# Side-chain swaps in a nanobody against a DUF6751 protein

The site on this DUF6751 family protein from Negativibacillus massiliensis poses a mixed chemical problem. It is mostly loop with a little helix, and its nonpolar side chains are interspersed with amides and exposed backbone. A binder has to cover the former without depriving the latter of hydrogen bonds.

Target sequence: MLGANRTITIFNRYIDADRKERWAGTVIKGVSWQYSHAAQTGKEGMQTSETCTIRIPVGADTQGKAFVSRRFFLQNQIGMWTVSPKDKIVLGEIWSAPDDDTLPTWLEKNCDAVITINAVSDNRGNFQGTFLGKLLPHIRIGGF

Starting nanobody (VHH): EVQLVESGGGLVQAGGSLRLSCVASGITGGLGVVAWYRQPPGNERDWVATITRRETNYADSVKGRFTVSRDNAKNTLYLQMNSLEPEDTATYYCWDPERDIWGQGTLVTVSS

Computed backbone of the complex, before any changes:
Amino acid sequence: MLGANRTITIFNRYIDADRKERWAGTVIKGVSWQYSHAAQTGKEGMQTSETCTIRIPVGADTQGKAFVSRRFFLQNQIGMWTVSPKDKIVLGEIWSAPDDDTLPTWLEKNCDAVITINAVSDNRGNFQGTFLGKLLPHIRIGGF
Amino acid sequence: EVQLVESGGGLVQAGGSLRLSCVASGITGGLGVVAWYRQPPGNERDWVATITRRETNYADSVKGRFTVSRDNAKNTLYLQMNSLEPEDTATYYCWDPERDIWGQGTLVTVSS
């Protein structure tokens, strides 16, 4: 996939056996990261918004972790990652973030680009790629 | 094409042991992450254990009694089940989550 040369860290939210909020981080290399800006004109004038579209190709380096549905991820976190609304993504490699409920505040203090996931499309099985330039199989993530 | 085939199930008395195998075929690079699940009669599949290249993790109900291991030369995963109890009765499956491939299952019956 052309343009898939960025590195991100995704933080998956889950509840541990002691019923405490936890975050599991996964560094993923070989993803596409695109900002888009939307301008809207309303009664009070022009308004702008920024959204982020992230595409994770099937061939992206996930450090040996398997992509699974959230249902399976909630049963077991080792060796697995997922994508769900309200998970966090940052641009770059983060290996030292806390894994407890202070993570969102820590990210705001230590990272410039923190994205909260609000949309996920699983395009791994429906891609009809040709030499003529369609997207390769990937997961598409939207956030702000 | 990757296929997973479980074996080693059978009938065993409570307190006994069984060793299940999961043989992977059609793989050139070996398995990275594999999980064991079980489906008790009339119930949903429950997670049992996961093995990665570095770590293992177990459901609380089986910790201390079950051990998961791998033989990379044979592309085979094992589930050693000790101190079996009647509630361990289920069909046991192995799962490759990266490829989303399940084996056909092997039945374990534990009698009192």

Numbering runs sequentially along each chain and follows no antibody scheme. Nothing here is measured: all structures and effects come from a predictive model.

In the starting complex, the nanobody's framework residues Y37, W47 and W102 meet target F72, Q75 and N76. Its CDR2 gathers around target N76 and I78, while V33 in CDR1 and W95 and P97 in CDR3 cover target A66, V68, F72 and G79. Each round makes its swaps in the baseline, the best design so far, and is compared with it.

## Round 1: T50V

The predicted consequence of T50V is preserved binding. In CDR2, T50 rests against target N76 and I78 and hydrogen bonds to N76. Valine has nearly the same branched shape and keeps both contacts without the hydrogen bond, which suggests that shape matters more here than the hydroxyl. The baseline retains T50.

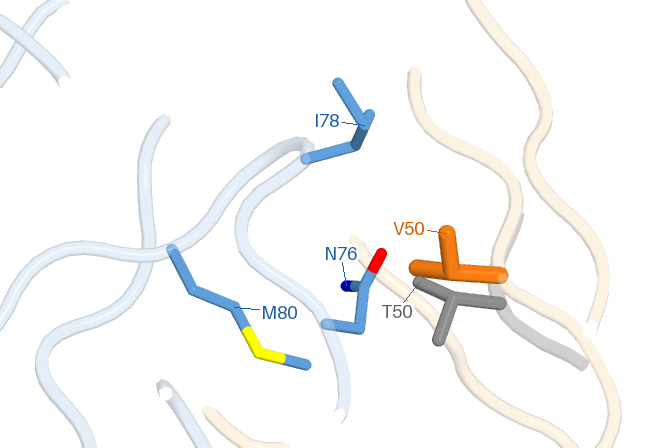
T50V beside target N76, I78 and M80, with the old side chain gray, the new one orange and target residues blue. Each close-up shows one of several predicted models, with close polar atoms joined by dashes; the text goes by what most predictions agree on, which may be fewer bonds.

## Round 2: E98N

Given E98N, predicted binding rises. The CDR3 glutamate only grazes target A66, whereas asparagine settles against it. A shorter, neutral side chain may be easier to place by this small nonpolar residue than a carboxylate. E98N enters the baseline.

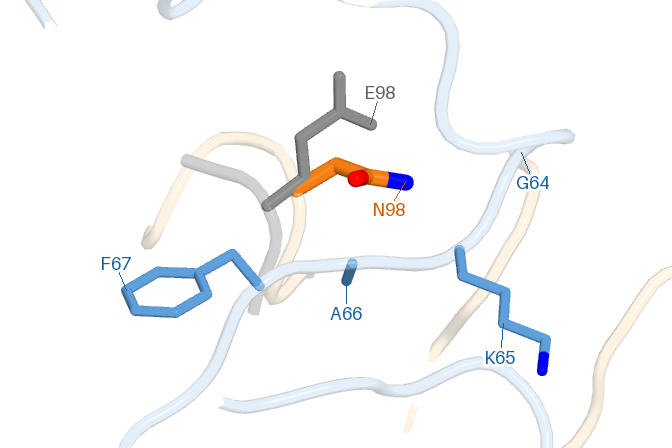
E98N with target G64, K65, A66 and F67.

## Round 3: V33G

With V33G, modelled binding goes down sharply. V33 in CDR1 lies against target G79, and the glycine variant cannot be placed reliably on the target. The valine probably fills space that a target glycine leaves open, and may also steady its own loop. V33 stays.

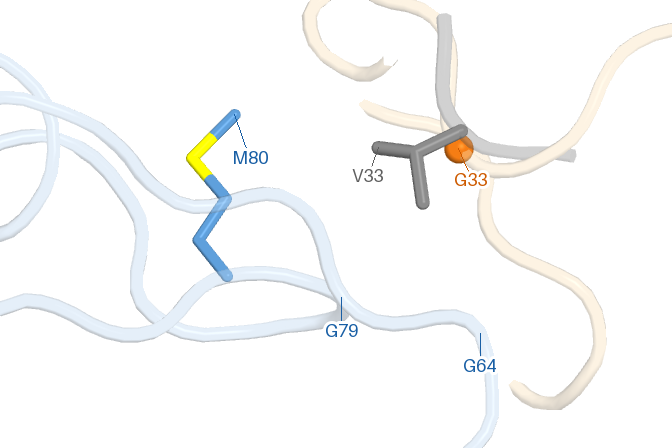
V33G laid onto the earlier design's pose, with target G64, G79 and M80.

## Round 4: N98G

N98G is predicted to leave binding about the same. Contact between this CDR3 position and target A66 becomes marginal, while the nanobody's P97 gains contact with target M80. Since glycine does about as well as asparagine, the gain in round 2 may owe more to removing glutamate than to adding an amide. The baseline keeps N98.

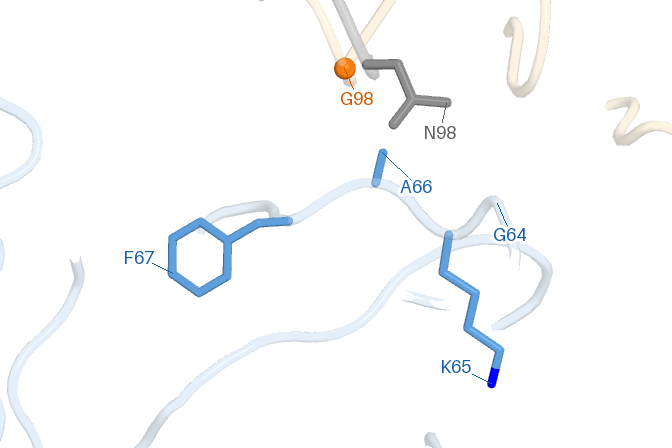
N98G with target G64, K65, A66 and F67.

## Round 5: V34M and P97V

Given V34M and P97V together, computed binding rises. Position 34 in CDR1 has no persistent target contact before or after. In CDR3, P97 touches target A66, and valine extends that nonpolar contact to M80. The nanobody's V33 also reaches target A66, and its N98 trades contact with A66 for a hydrogen bond to the target's G64 backbone.

Replacing proline may let CDR3 settle differently, but methionine could also act indirectly, so neither swap can be credited alone. Both are carried forward.

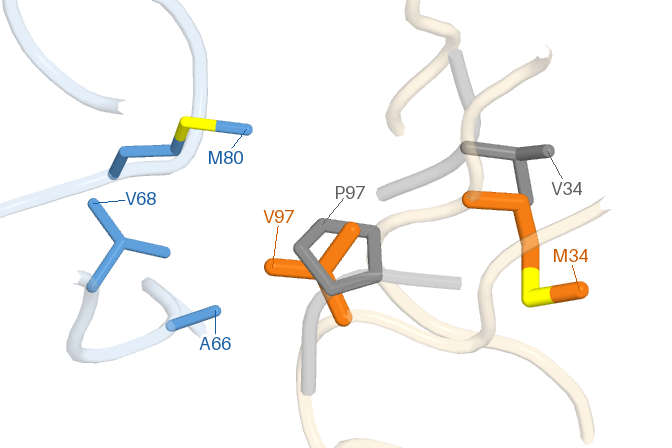
P97V and V34M, with target A66, V68 and M80.

## Round 6: T50L

With T50L, predicted binding goes down steeply. The threonine fits against target N76 and I78, but leucine yields no dependable complex. Because valine is tolerated, the likely problem is leucine's longer, differently branched shape rather than its nonpolar character. T50 remains.

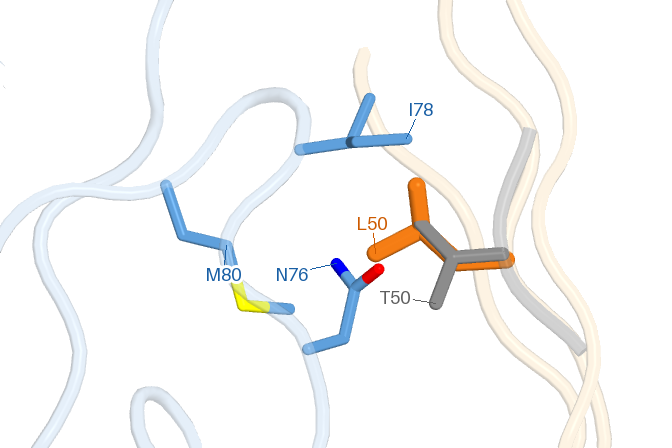
T50L with target N76, I78 and M80.

## Round 7: V97A

The modelled consequence of V97A is essentially unchanged binding. Valine sits against target A66 and M80, whereas alanine only brushes A66, F67 and M80. The nanobody's W95 gains contact with M80, which may offset the loss. The baseline keeps V97, although its extra bulk appears dispensable.

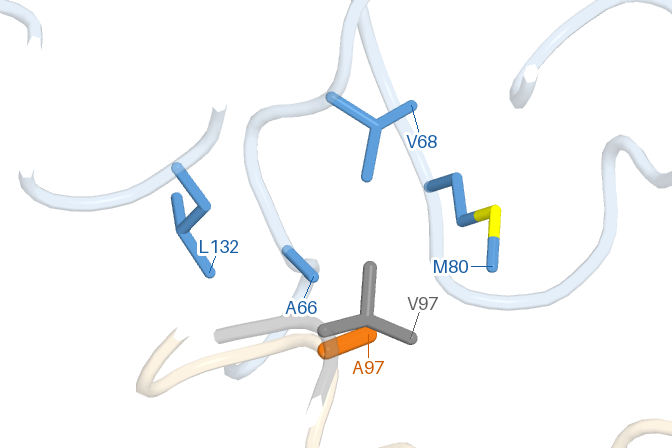
V97A with target A66, V68, M80 and L132.

## Round 8: V97I

Given V97I, predicted binding drops heavily. Isoleucine adds just one carbon to the valine lying against target A66 and M80, yet the binding mode becomes uncertain. With proline, alanine and valine all accommodated, this CDR3 position seems to have a strict upper size limit. The swap is discarded.

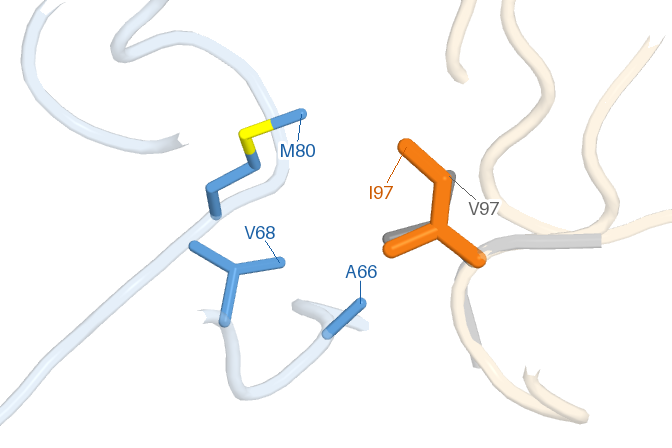
V97I with target A66, V68 and M80.

## Round 9: E55S

With E55S, computed binding falls a long way. E55 in CDR2 leans on target I78, and the serine variant has no well-defined placement. Serine may be too short to cover I78, though this contact alone hardly explains so large a loss. E55 is retained.

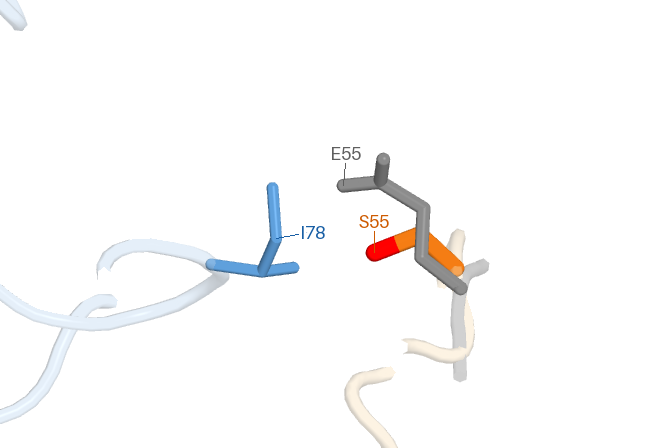
E55S with target I78.

## Round 10: V97L and N98Y

The predicted consequence of V97L with N98Y is much weaker binding. In the baseline, V97 contacts target A66 and M80, and N98 hydrogen bonds to the target's G64 backbone. With both CDR3 side chains enlarged, no credible complex emerges. Crowding at 97 would agree with round 8, but tyrosine's share cannot be separated. Neither swap is kept.

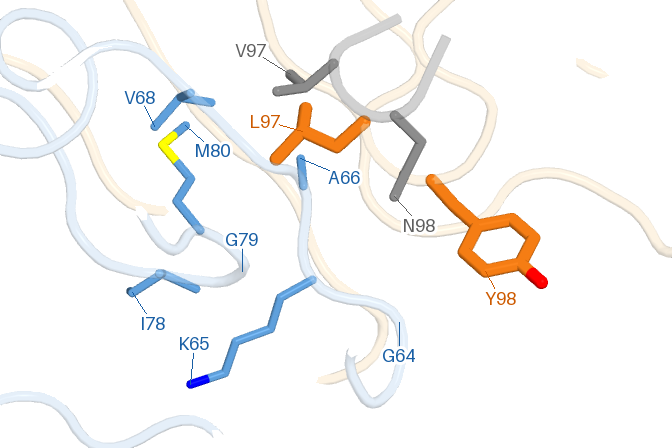
V97L and N98Y with target G64, K65, A66, V68, I78, G79 and M80.

## Round 11: W95F

Given W95F, modelled binding drops sharply. W95 in CDR3 meets F72 on the target's helix, and the phenylalanine variant finds no trustworthy position. Aromatic character alone is apparently insufficient, and the broader indole may be needed to fill the space beside F72. W95 stays.

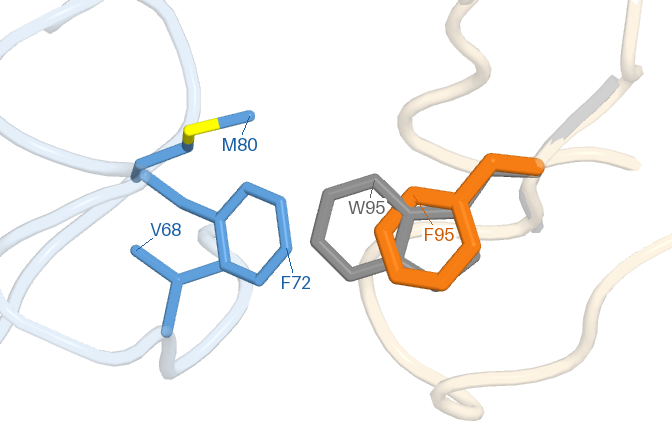
W95F laid onto the earlier design's pose, with target V68, F72 and M80.

## Round 12: T50S

With T50S, predicted binding goes down markedly. Serine hydrogen bonds to target N76 and still touches I78, but loses threonine's close fit against N76. Taken with the valine and leucine results, this suggests that position 50 needs a compact, beta-branched side chain, for which a hydrogen bond is no substitute. The baseline is unchanged.

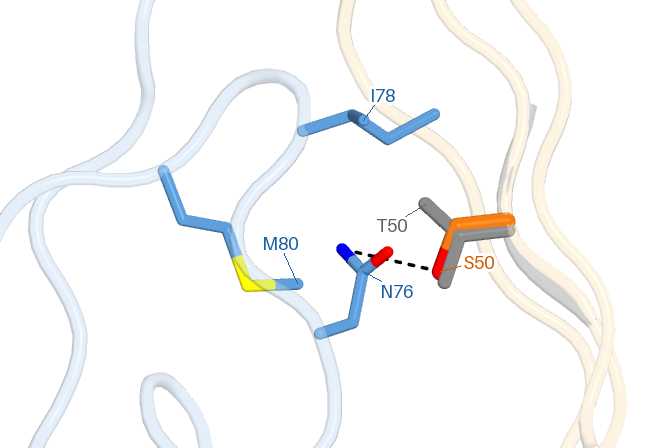
T50S with target N76, I78 and M80.

## Round 13: T52I

The computed consequence of T52I is greatly weakened binding. T52 in CDR2 rests on target I78, while isoleucine contacts G79 instead. Losing the I78 contact, the hydroxyl or both may be responsible, and the added nonpolar bulk does not compensate. The swap is dropped.

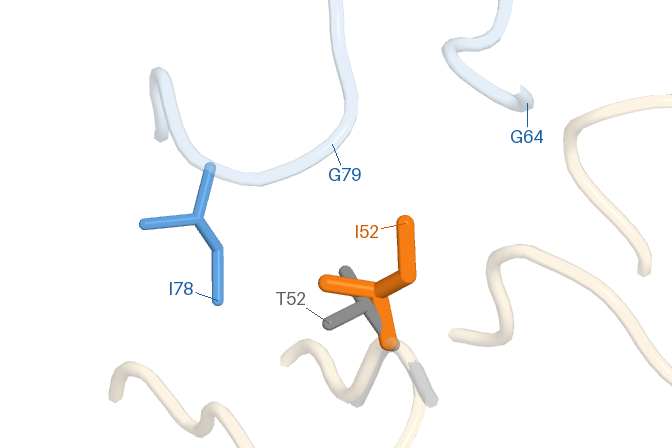
T52I with target G64, I78 and G79.

## Round 14: T50Q and N57Y

Given T50Q and N57Y, predicted binding drops severely. Both original CDR2 residues touch target I78, with T50 also lying against N76 and N57 hydrogen bonding to it. The double variant cannot be positioned with any certainty. Glutamine may crowd position 50, and tyrosine removes the amide that pairs with N76, so either could account for the loss. Neither is adopted.

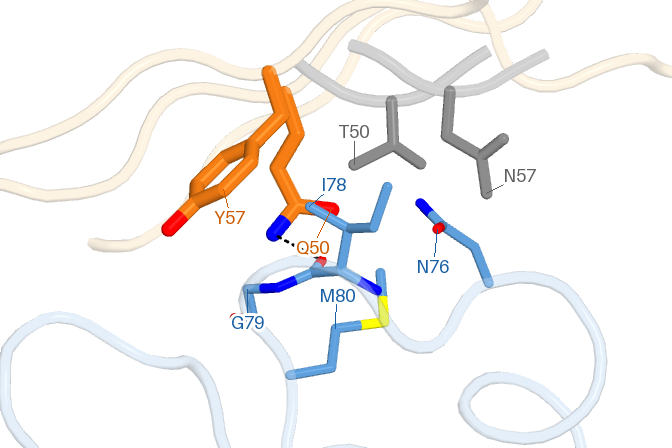
T50Q and N57Y with target N76, I78, G79 and M80.

## Round 15: V33H

With V33H, modelled binding goes down steeply. V33 in this baseline covers target A66 and G79, and histidine leaves the complex poorly defined. Its polar ring probably fits badly against these small residues. As glycine also fares poorly, the position appears to need modest nonpolar bulk. V33 remains.

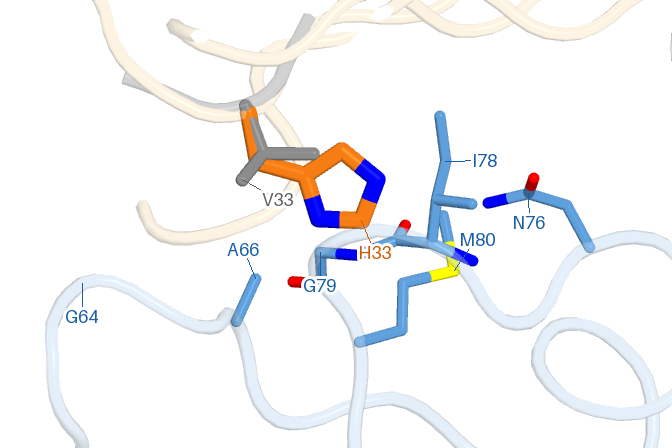
V33H laid onto the earlier design's pose, with target G64, A66, N76, I78, G79 and M80.

## Round 16: E55I

The predicted consequence of E55I is far weaker binding. Isoleucine might seem a natural partner for target I78, which E55 touches, but it gives no reliable arrangement. Neither serine nor isoleucine replaces glutamate, so its reach, charge or effect on the CDR2 turn may matter; the contacts do not show which. E55 stays.

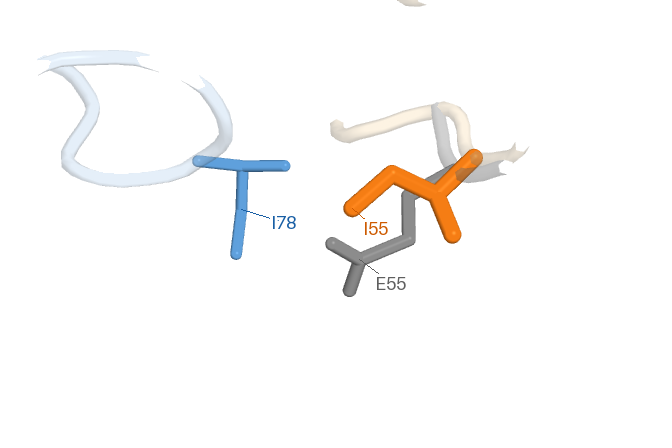
E55I with target I78.

## Round 17: T52Y

Given T52Y, computed binding rises. Where threonine touches only target I78, tyrosine keeps that contact, spreads over K65 and G79, and hydrogen bonds to the Q63 backbone. Elsewhere on the nanobody, R53 also bonds to that backbone, V33 reaches target K65, and Y37 fits closely against target Q75.

Unlike isoleucine, tyrosine offers a flat ring with a polar tip, which plausibly lets it cover the loop surface while satisfying exposed backbone. T52Y joins the baseline.

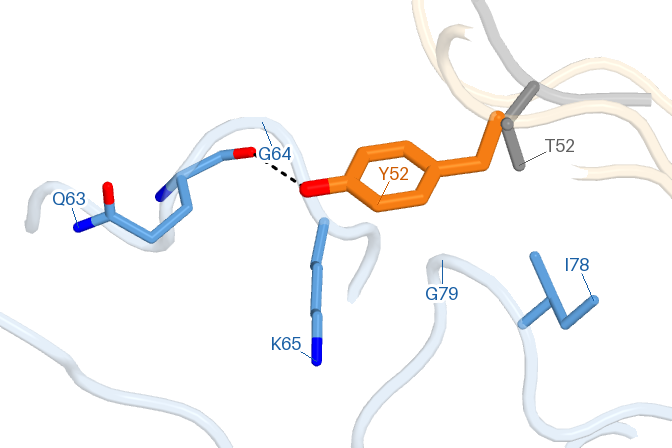
T52Y with target Q63, G64, K65, I78 and G79.

## The resulting design

The best design overall carries V34M, T52Y, P97V and E98N. It is predicted to bind far better than the starting nanobody, and its interface is modelled with confidence.

Final sequence: EVQLVESGGGLVQAGGSLRLSCVASGITGGLGVMAWYRQPPGNERDWVATIYRRETNYADSVKGRFTVSRDNAKNTLYLQMNSLEPEDTATYYCWDVNRDIWGQGTLVTVSS

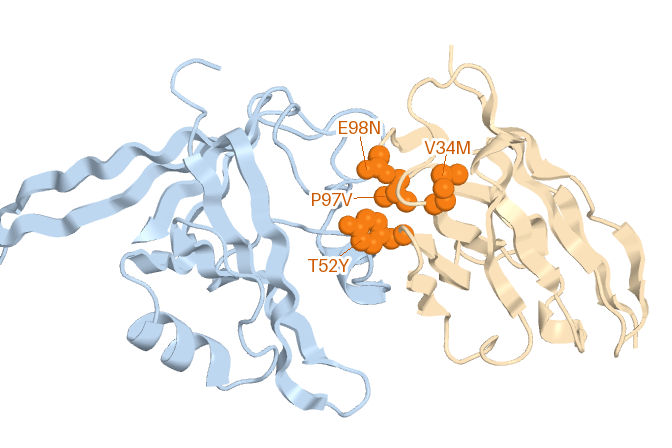
The whole final complex, with the target pale blue, the nanobody pale orange and side chains that differ from the start as orange spheres.

## What the predictions favor

Around the target's helix, the predictions favor tryptophan at nanobody position 95 against F72. Framework residues Y37 and W47 cover target F72, Q75 and N76, although neither is varied here.

At target N76 and I78, they favor threonine or valine at nanobody position 50 and glutamate at 55. N57 supplies a hydrogen bond to N76 but is never tested alone. Position 52 does best with tyrosine, which spans target K65, I78 and G79 and reaches the Q63 backbone.

Near target A66, G79 and M80, compact side chains are preferred: valine at nanobody position 33, valine or alanine at 97, and a small neutral residue such as asparagine or glycine at 98. The contribution of M34 is unresolved.

The predictions argue against shrinking positions 33, 50, 55 or 95, enlarging 33, 50 or 97, and placing isoleucine at 52 or 55. Overall, they favor closely matched size in the core of the interface, with added reach where a side chain can both cover the target's loops and hydrogen bond to their backbone.